# Recognition of a Pentapeptide Repeat Protein by a Helical Minibinder

A phenylalanine stood out among the loops of the target site, offering an aromatic ring on a surface rich in small and polar residues. The target was a pentapeptide repeat family protein from Cyanophyceae, and the binder a helical protein of 63 residues.

Target sequence: MPRVTTAEELLAEYAAGERNFQESNLVGVDLVRATLQGANLRGANLSFGKLSGINLQEADLRGADLSSANLMGANLRGANLWEANLIGADLSFADLREANLHGAYLWEAKLTRAQLQGSDLSGAKIGGAVLTGADLSGAILPDGTVQPWAAPSASKAE

Starting binder: MGGSSPKEHYEAYRAMKAAFEEAKARGKSDEEILDAVLRAAKAQGVSEQYGKLAFERLKRRSQ

A model of the two together, with the target as the first chain:
């Protein structure tokens, strides 16, 4: 199956029904707000990608290189990021609910206000990561302990 | 950085970031900052292409 090297190739093949893009070399690719839900990008090189607002819901990104990628506001809900490289990536405002981040390399990643509810961060490397405002309710933390789900916000005037 | 371990990749990232920040703090031009990042990339065994991309990314993050 094709290992694509440009955004145009990737999106044309995806529109044609192709889902297998594993190990594709997409360094620096521009996929801002693209739709790639369910894509198999296992082992793909997406380093330095311009991926803000991309839809990668339920994508397979195991072992993908997303280092230094711009993933601001990306939809990664339910994505498999097992041992993915996210060093220095910007995941601010990303939807990572229920994502598998087991063993992911998140050194220096920016996770400002990321939605991480129910995600698996066990074994993840988070040194230098910015987690300001991130929601970790129900997540498995890097040390393997489970963050309790936040109680319903009874303290808010509702 | 195909083929390198994640730890080696992180060390390279940190070296390039440190070079960027030191040169910027000294008031160097963008060209001089790029040169510093590329020297750090070379010292870490990272390609020139990777170093150039790292410079552009670090520049945007610093703004």
């Amino acid at each position: 199956m094709p290992r694509v090297t440009t955004a145009e190739e990737l999106l044309a093949e995806y529109a044609a029904g192709e889902r297998n893009f594993q190990e594709s070399n997409l360094v620096g690719v521009d996929l801002v707000r693209a739709t790639l839900q369910g894509a198999n990008l296992r082992g793909a090189n997406l380093s330095f990608g311009k991926l803000s607002g991309i839809n990668l819901q339920e994508a397979d990104l195991r072992g993908a290189d997303l280092s230094s990628a711009n993933l601001m506001g990306a939809n990664l809900r339910g994505a498999n990021l097992w041992e993915a490289n996210l060093i220095g990536a910007d995941l601010s405002f990303a939807d990572l609910r229920e994502a598998n981040l087991h063993g992911a390399y998140l050194w220096e990643a920016k996770l400002t206000r990321a939605q991480l509810q129910g995600s698996d961060l066990s074994g993840a490397k988070i040194g230098g990561a910015v987690l300001t405002g991130a929601d970790l309710s129900g997540a498995i933390l890097p040390d393997g302990t489970v963050q309790p789900w936040a109680a319903p916000s009874a303290s808010k005037a509702e | 950085m195909g083929g390198s371990s994640p730890k080696e990749h992180y060390e390279a990232y940190r070296a390039m970031k440190a070079a960027f920040e030191e040169a910027k703090a000294r008031g160097k031009s963008d060209e001089e900052i790029l040169d510093a990042v590329l020297r750090a990339a070379k010292a870490q065994g990272v390609s020139e292409q990777y170093g150039k991309l790292a410079f552009e990314r670090l520049k945007r993050r610093s703004q």

All structures and binding outcomes here were predicted computationally, and none was measured in an assay.

In the starting model, binder helix 3 gathered around that phenylalanine, target Phe48, while helix 1 lay across target Asn85, Ile87, Gly88, Tyr105, Trp107 and Glu108. Each variant was compared with the reference, meaning the best design so far. Mutations always refer to the binder.

## Helix 3 and the periphery

The first variant combined Gln44 to His with Arg57 to Phe. Gln44, in helix 2, had no lasting target contact, whereas Arg57, in helix 3, lay against target Phe48 and Ser68 and hydrogen-bonded to the latter's backbone. The variant seemed, by prediction, to bind less strongly than the reference. It could not be placed reliably on the target, so its contacts offered no explanation.

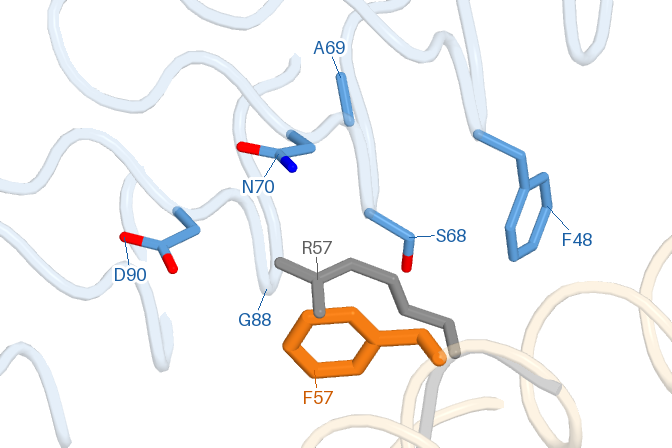
Arg57 to Phe is overlaid on the earlier design's pose near target Phe48, Ser68 and Asp90, with the old side chain gray, the new one orange and target residues blue. The close-ups each come from a single predicted structure, whose polar contacts are dashed; only those that persist from model to model count as bonds in the text.

Ser4 to Met, in a loop, was paired with Arg60 to Glu, in helix 3. Neither original residue touched the target consistently. With both applied, predicted binding was greatly enhanced, and this variant became the reference. Met4 made no stable contact, Glu60 only grazed target Asn70, and binder Arg57 gained a hydrogen bond to the backbone of target Phe48. These modest changes hardly explained so large a gain, and neither mutation could be credited alone.

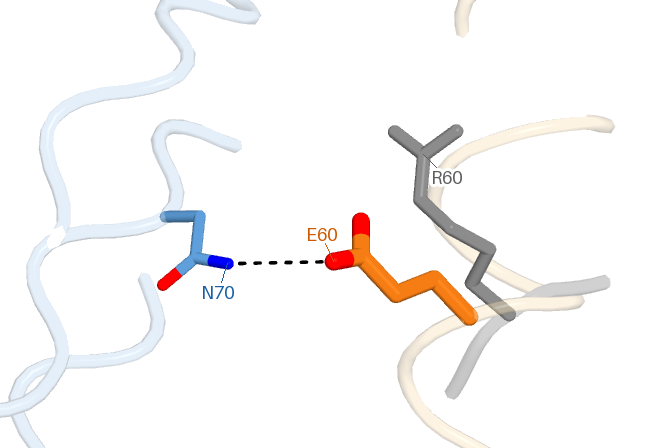
Arg60 to Glu is shown beside target Asn70.

## The two helices around target Gly88

Tyr13 to His was combined with Arg57 to Phe. Tyr13, in helix 1, had covered target Ile87, Gly88 and Glu108, while Arg57 had touched target Phe48 and hydrogen-bonded to the backbone there and at Ser68. In the computational screen, the pair was predicted to weaken binding greatly. His13 kept target Ile87 and hydrogen-bonded to Glu108 but lost Gly88. Phe57 rested on target Phe48 and Ser68, though its ring could not replace arginine's hydrogen bonds. Either loss may have contributed.

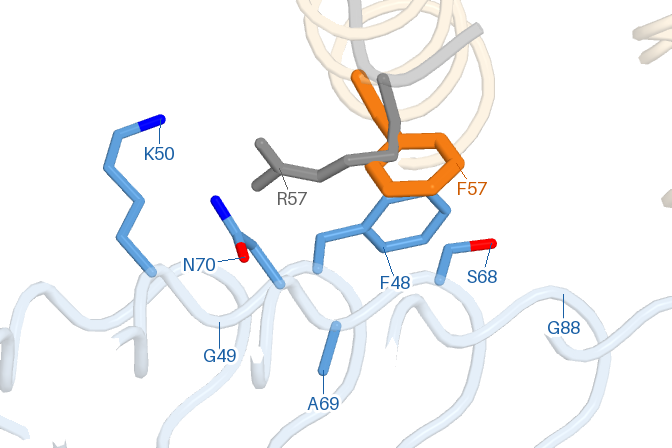
Arg57 to Phe is shown with target Phe48, Ser68 and Asn70.

Another variant joined Tyr13 to Arg with Arg61 to Met. The tyrosine had lain over target Ile87, Gly88 and Glu108, and Arg61, in helix 3, had hydrogen-bonded to the backbone of the latter two. Predicted binding went down sharply. Arg13 touched target Gly88 and formed a salt bridge with Glu108 but left Ile87, and Met61 found no regular partner. Binder Arg14 replaced Lys17 in a salt bridge to the same glutamate, and binder Arg57 lost its bond to target Phe48. Charge pairing may have been a poor substitute for aromatic packing, although this variant alone could not separate the mutations.

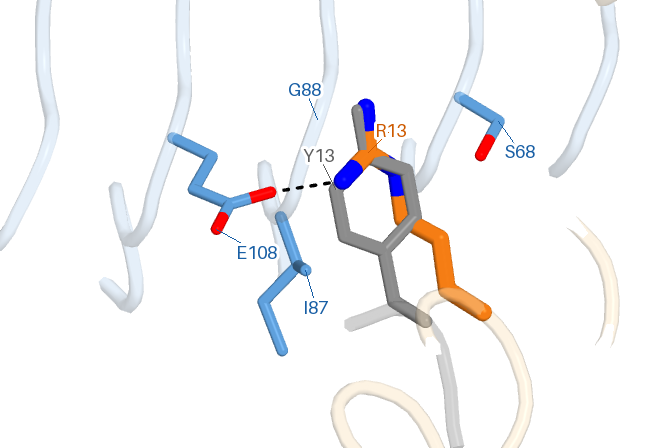
Tyr13 to Arg is shown with target Ile87, Gly88 and Glu108.

## The ends of the contact helices

Pro6, which sat against target Tyr105 near the start of helix 1, was mutated to Trp. Set against the reference, the variant was far inferior in predicted binding. Trp6 nevertheless reached target Asp65, Asn85 and Tyr105 and hydrogen-bonded to the backbone of Glu83. The added contacts did not explain the decline. Possibly the compact proline, well suited to a helix's first turn, let the helix seat better.

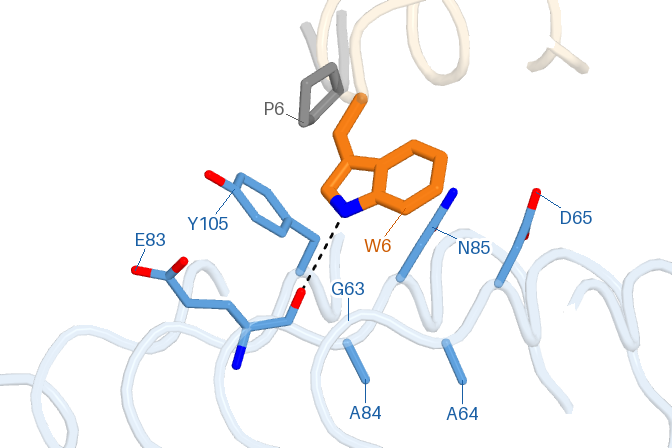
Pro6 to Trp is shown among target Asp65, Glu83, Asn85 and Tyr105.

Arg61 to Met was then made alone, replacing the side chain that bonded to the target backbone at Gly88 and Glu108. In the prediction, this mutant looked like an improvement, and it became the reference. Met61 only brushed target Gly88 and Lys110, while binder Arg57 gained contact with target Asn70 and lost its bond to Phe48. Removing a positive charge near target Lys110 may have helped. The result also pointed to Arg13 as the liability in the earlier pair.

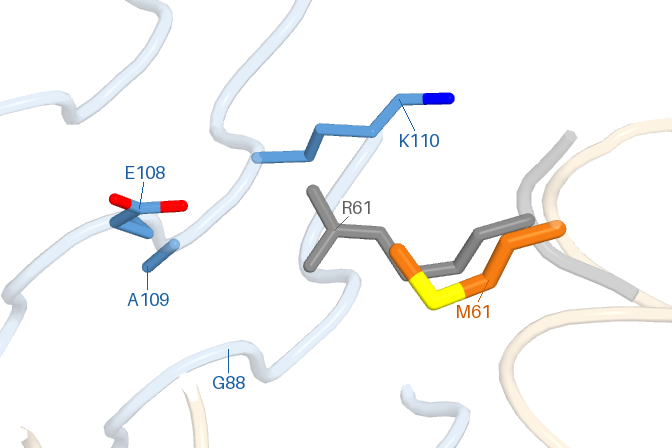
Arg61 to Met is shown near target Gly88, Glu108 and Lys110.

## Arginines facing target Glu108 and Ser68

Arg14, in helix 1 and in marginal contact with target Glu108, was mutated to His. The modelled variant appeared to bind less strongly than the reference. His14 formed a hydrogen bond to that glutamate, but histidine is mostly neutral, so the bond perhaps failed to repay the lost electrostatic attraction.

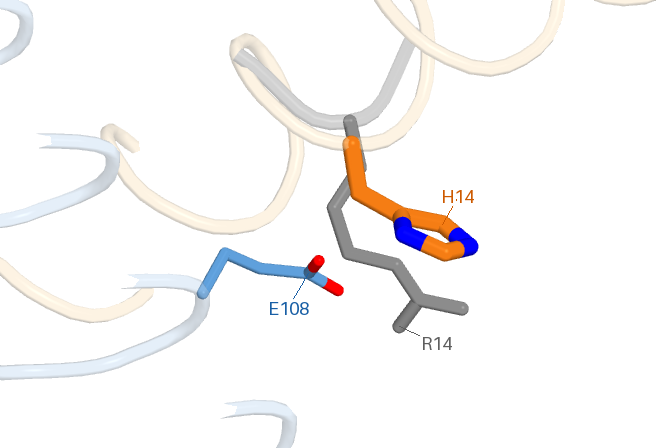
Arg14 to His is shown beside target Glu108.

Arg57 to Phe was next examined alone. The arginine had lain along target Phe48, Ser68 and Asn70, hydrogen-bonding to the Ser68 backbone. With this mutation applied, binding was expected to be reduced. Phe57 met target Phe48, Ser68 and Gyu88 without that bond, suggesting that this largely polar patch needed a hydrogen-bond donor as well as packing.

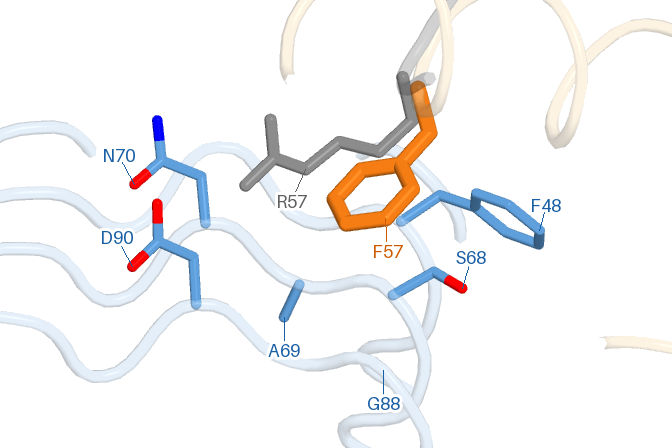
Arg57 to Phe is shown with target Phe48, Ser68, Asn70 and Gly88.

## The surface around target Ile87 and Tyr105

Pro6 to Phe replaced the proline resting on target Tyr105 with an aromatic residue. The screen predicted much weaker binding. Phe6 touched target Asn85 and Tyr105, but binder Tyr10 lost contact with target Ile87, as though the added bulk had disturbed the fit one helical turn away.

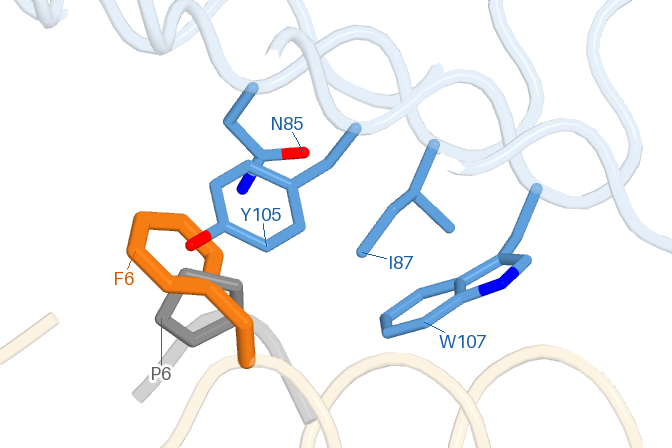
Pro6 to Phe is shown with target Asn85, Ile87 and Tyr105.

Tyr13 to His, now alone, altered the ring spanning target Ile87, Gly88 and Glu108. Computed binding went down. His13 retained target Ile87 and hydrogen-bonded to Glu108, and binder Pro6 gained contact with target Trp107. The smaller, more polar ring no longer covered target Gly88, which probably outweighed these additions.

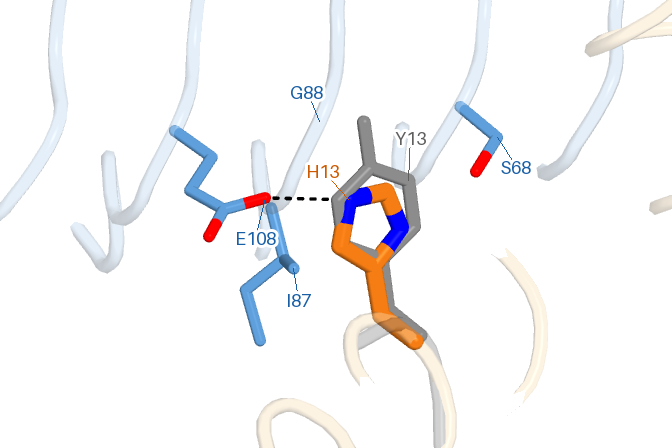
Tyr13 to His is shown with target Ile87, Gly88 and Glu108.

Pro6 to Phe was also combined with Leu53 to Arg, in helix 3. The original residues had contacted target Tyr105 and Phe48, respectively. Compared with the reference, predicted binding was far inferior. Phe6 again met target Asn85 and Tyr105, binder Tyr10 again left target Ile87, and Arg53 lay against target Val27 and Phe48. Because Phe6 alone had been so costly, the effect of Arg53 remained unclear.

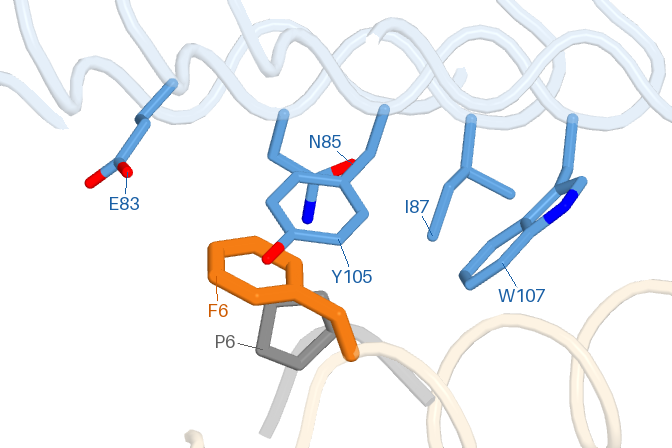
Pro6 to Phe is shown near target Glu83, Asn85, Ile87 and Tyr105.

Tyr13 to Ser put a short polar side chain where the ring had met target Ile87, Gly88 and Glu108. In the model, this mutant looked like a large step backward. Ser13 made no sustained contact with the target. Together with the milder decline for histidine, this suggested that the position depended on a broad packing surface.

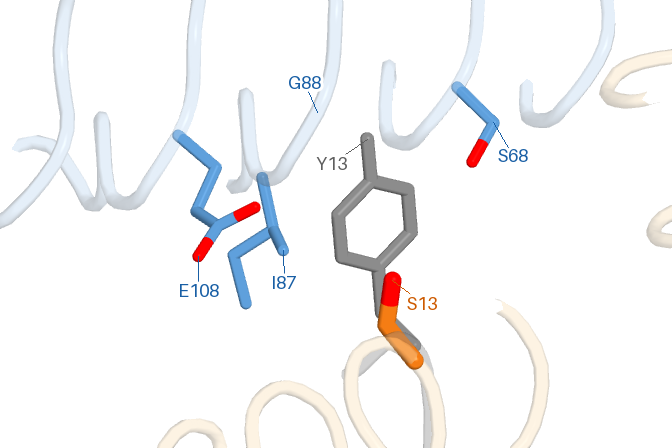
Tyr13 to Ser is shown with target Ile87, Gly88 and Glu108.

## The loop before helix 3

Ser47, a loop residue with no persistent target contact, was mutated to Glu. The variant seemed, by prediction, to bind more strongly than the reference, and took its place. Glu47 had no steady partner on the target either, so direct contacts did not explain the gain. An effect on overall charge or on the start of helix 3 was conceivable.

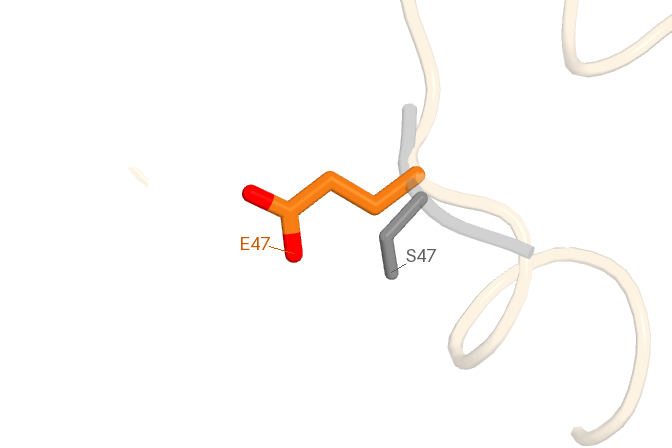
Ser47 to Glu is shown with no target residue near enough to be drawn.

## Helix 1 beside target Tyr105 and Trp107

Tyr10, nestled against target Ile87, Trp107 and Glu108, was mutated to Glu. With this change, modelled binding was reduced. Glu10 kept only target Trp107. The likely costs were lost packing and a negative charge placed near target Glu108.

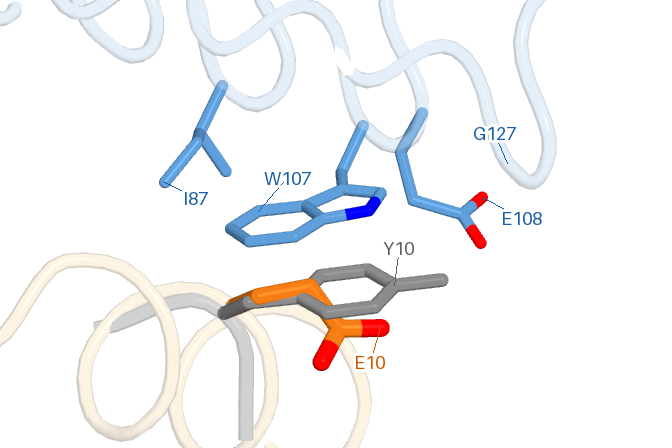
Tyr10 to Glu is shown with target Ile87, Trp107 and Glu108.

Pro6 to Leu placed a branched aliphatic side chain where proline had touched target Tyr105. The screen predicted weaker binding. Like phenylalanine, Leu6 reached target Asn85 and Tyr105 while binder Tyr10 lost target Ile87. The decline was milder than those seen with the aromatics on earlier references, consistent with a penalty for bulk.

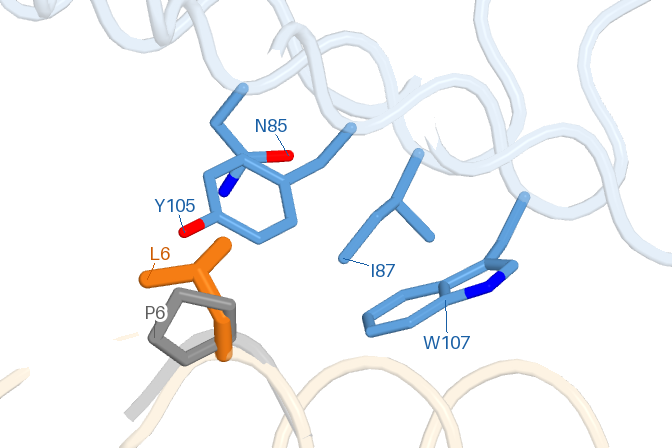
Pro6 to Leu is shown with target Asn85, Ile87 and Tyr105.

Pro6 to Leu was then paired with Tyr10 to His, changing the partner of target Tyr105 and the ring lying on target Ile87, Trp107 and Glu108. Predicted binding went down. Leu6 touched target Asn85 and Tyr105, while His10 kept target Trp107 and Glu108, hydrogen-bonding to the latter, but missed Ile87. Binder Arg14 came against target Glu108, and binder Lys17 lost its salt bridge. Poorer coverage of target Ile87 was again a plausible cause, though either mutation could have produced it.

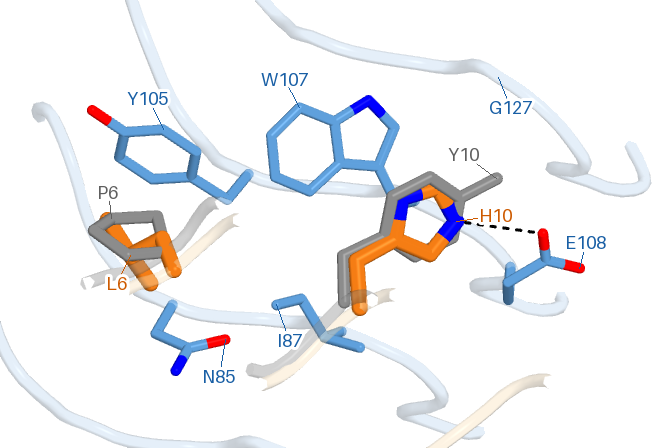
Pro6 to Leu and Tyr10 to His are shown with target Ile87, Tyr105, Trp107 and Glu108.

## The interface as a whole

The best design carried Ser4 to Met, Ser47 to Glu, Arg60 to Glu and Arg61 to Met. It was predicted to bind far better than the start, with a confidently modelled interface.

Final binder: MGGMSPKEHYEAYRAMKAAFEEAKARGKSDEEILDAVLRAAKAQGVEEQYGKLAFERLKEMSQ

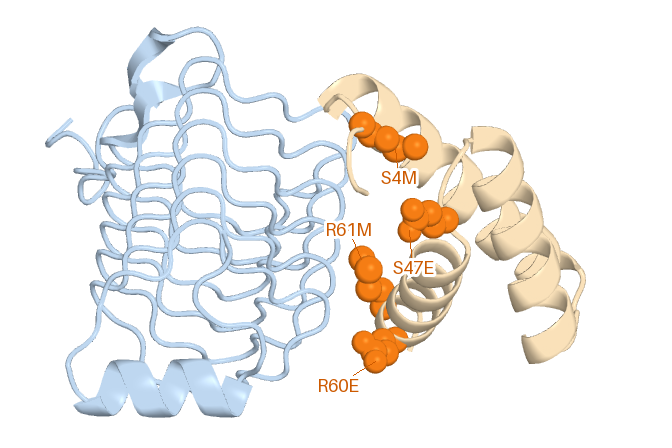
The final complex is shown with the target pale blue, the binder pale orange and the side chains that differ from the start as orange spheres.

On binder helix 1, the predictions favored a compact proline at position 6 against target Tyr105, and broad tyrosine rings at 10 and 13 over target Ile87 and Glu108. On helix 3 they favored arginine at 57, which in the final model hydrogen-bonded to the backbone of target Ser68 and formed a salt bridge with Asp90. Other contacts persisted without being tested singly: binder His9 bonded to target Asn85, binder Lys17 paired with target Glu108, and binder Tyr50, Leu53 and Ala54 gave target Phe48 a hydrophobic seat.

The predictions disfavored bulk at binder position 6, smaller or charged replacements at 10 and 13, histidine at 14 and phenylalanine at 57, even where these added contacts. They favored keeping the central side chains while making the periphery less positive, although charge itself remained an inferred cause.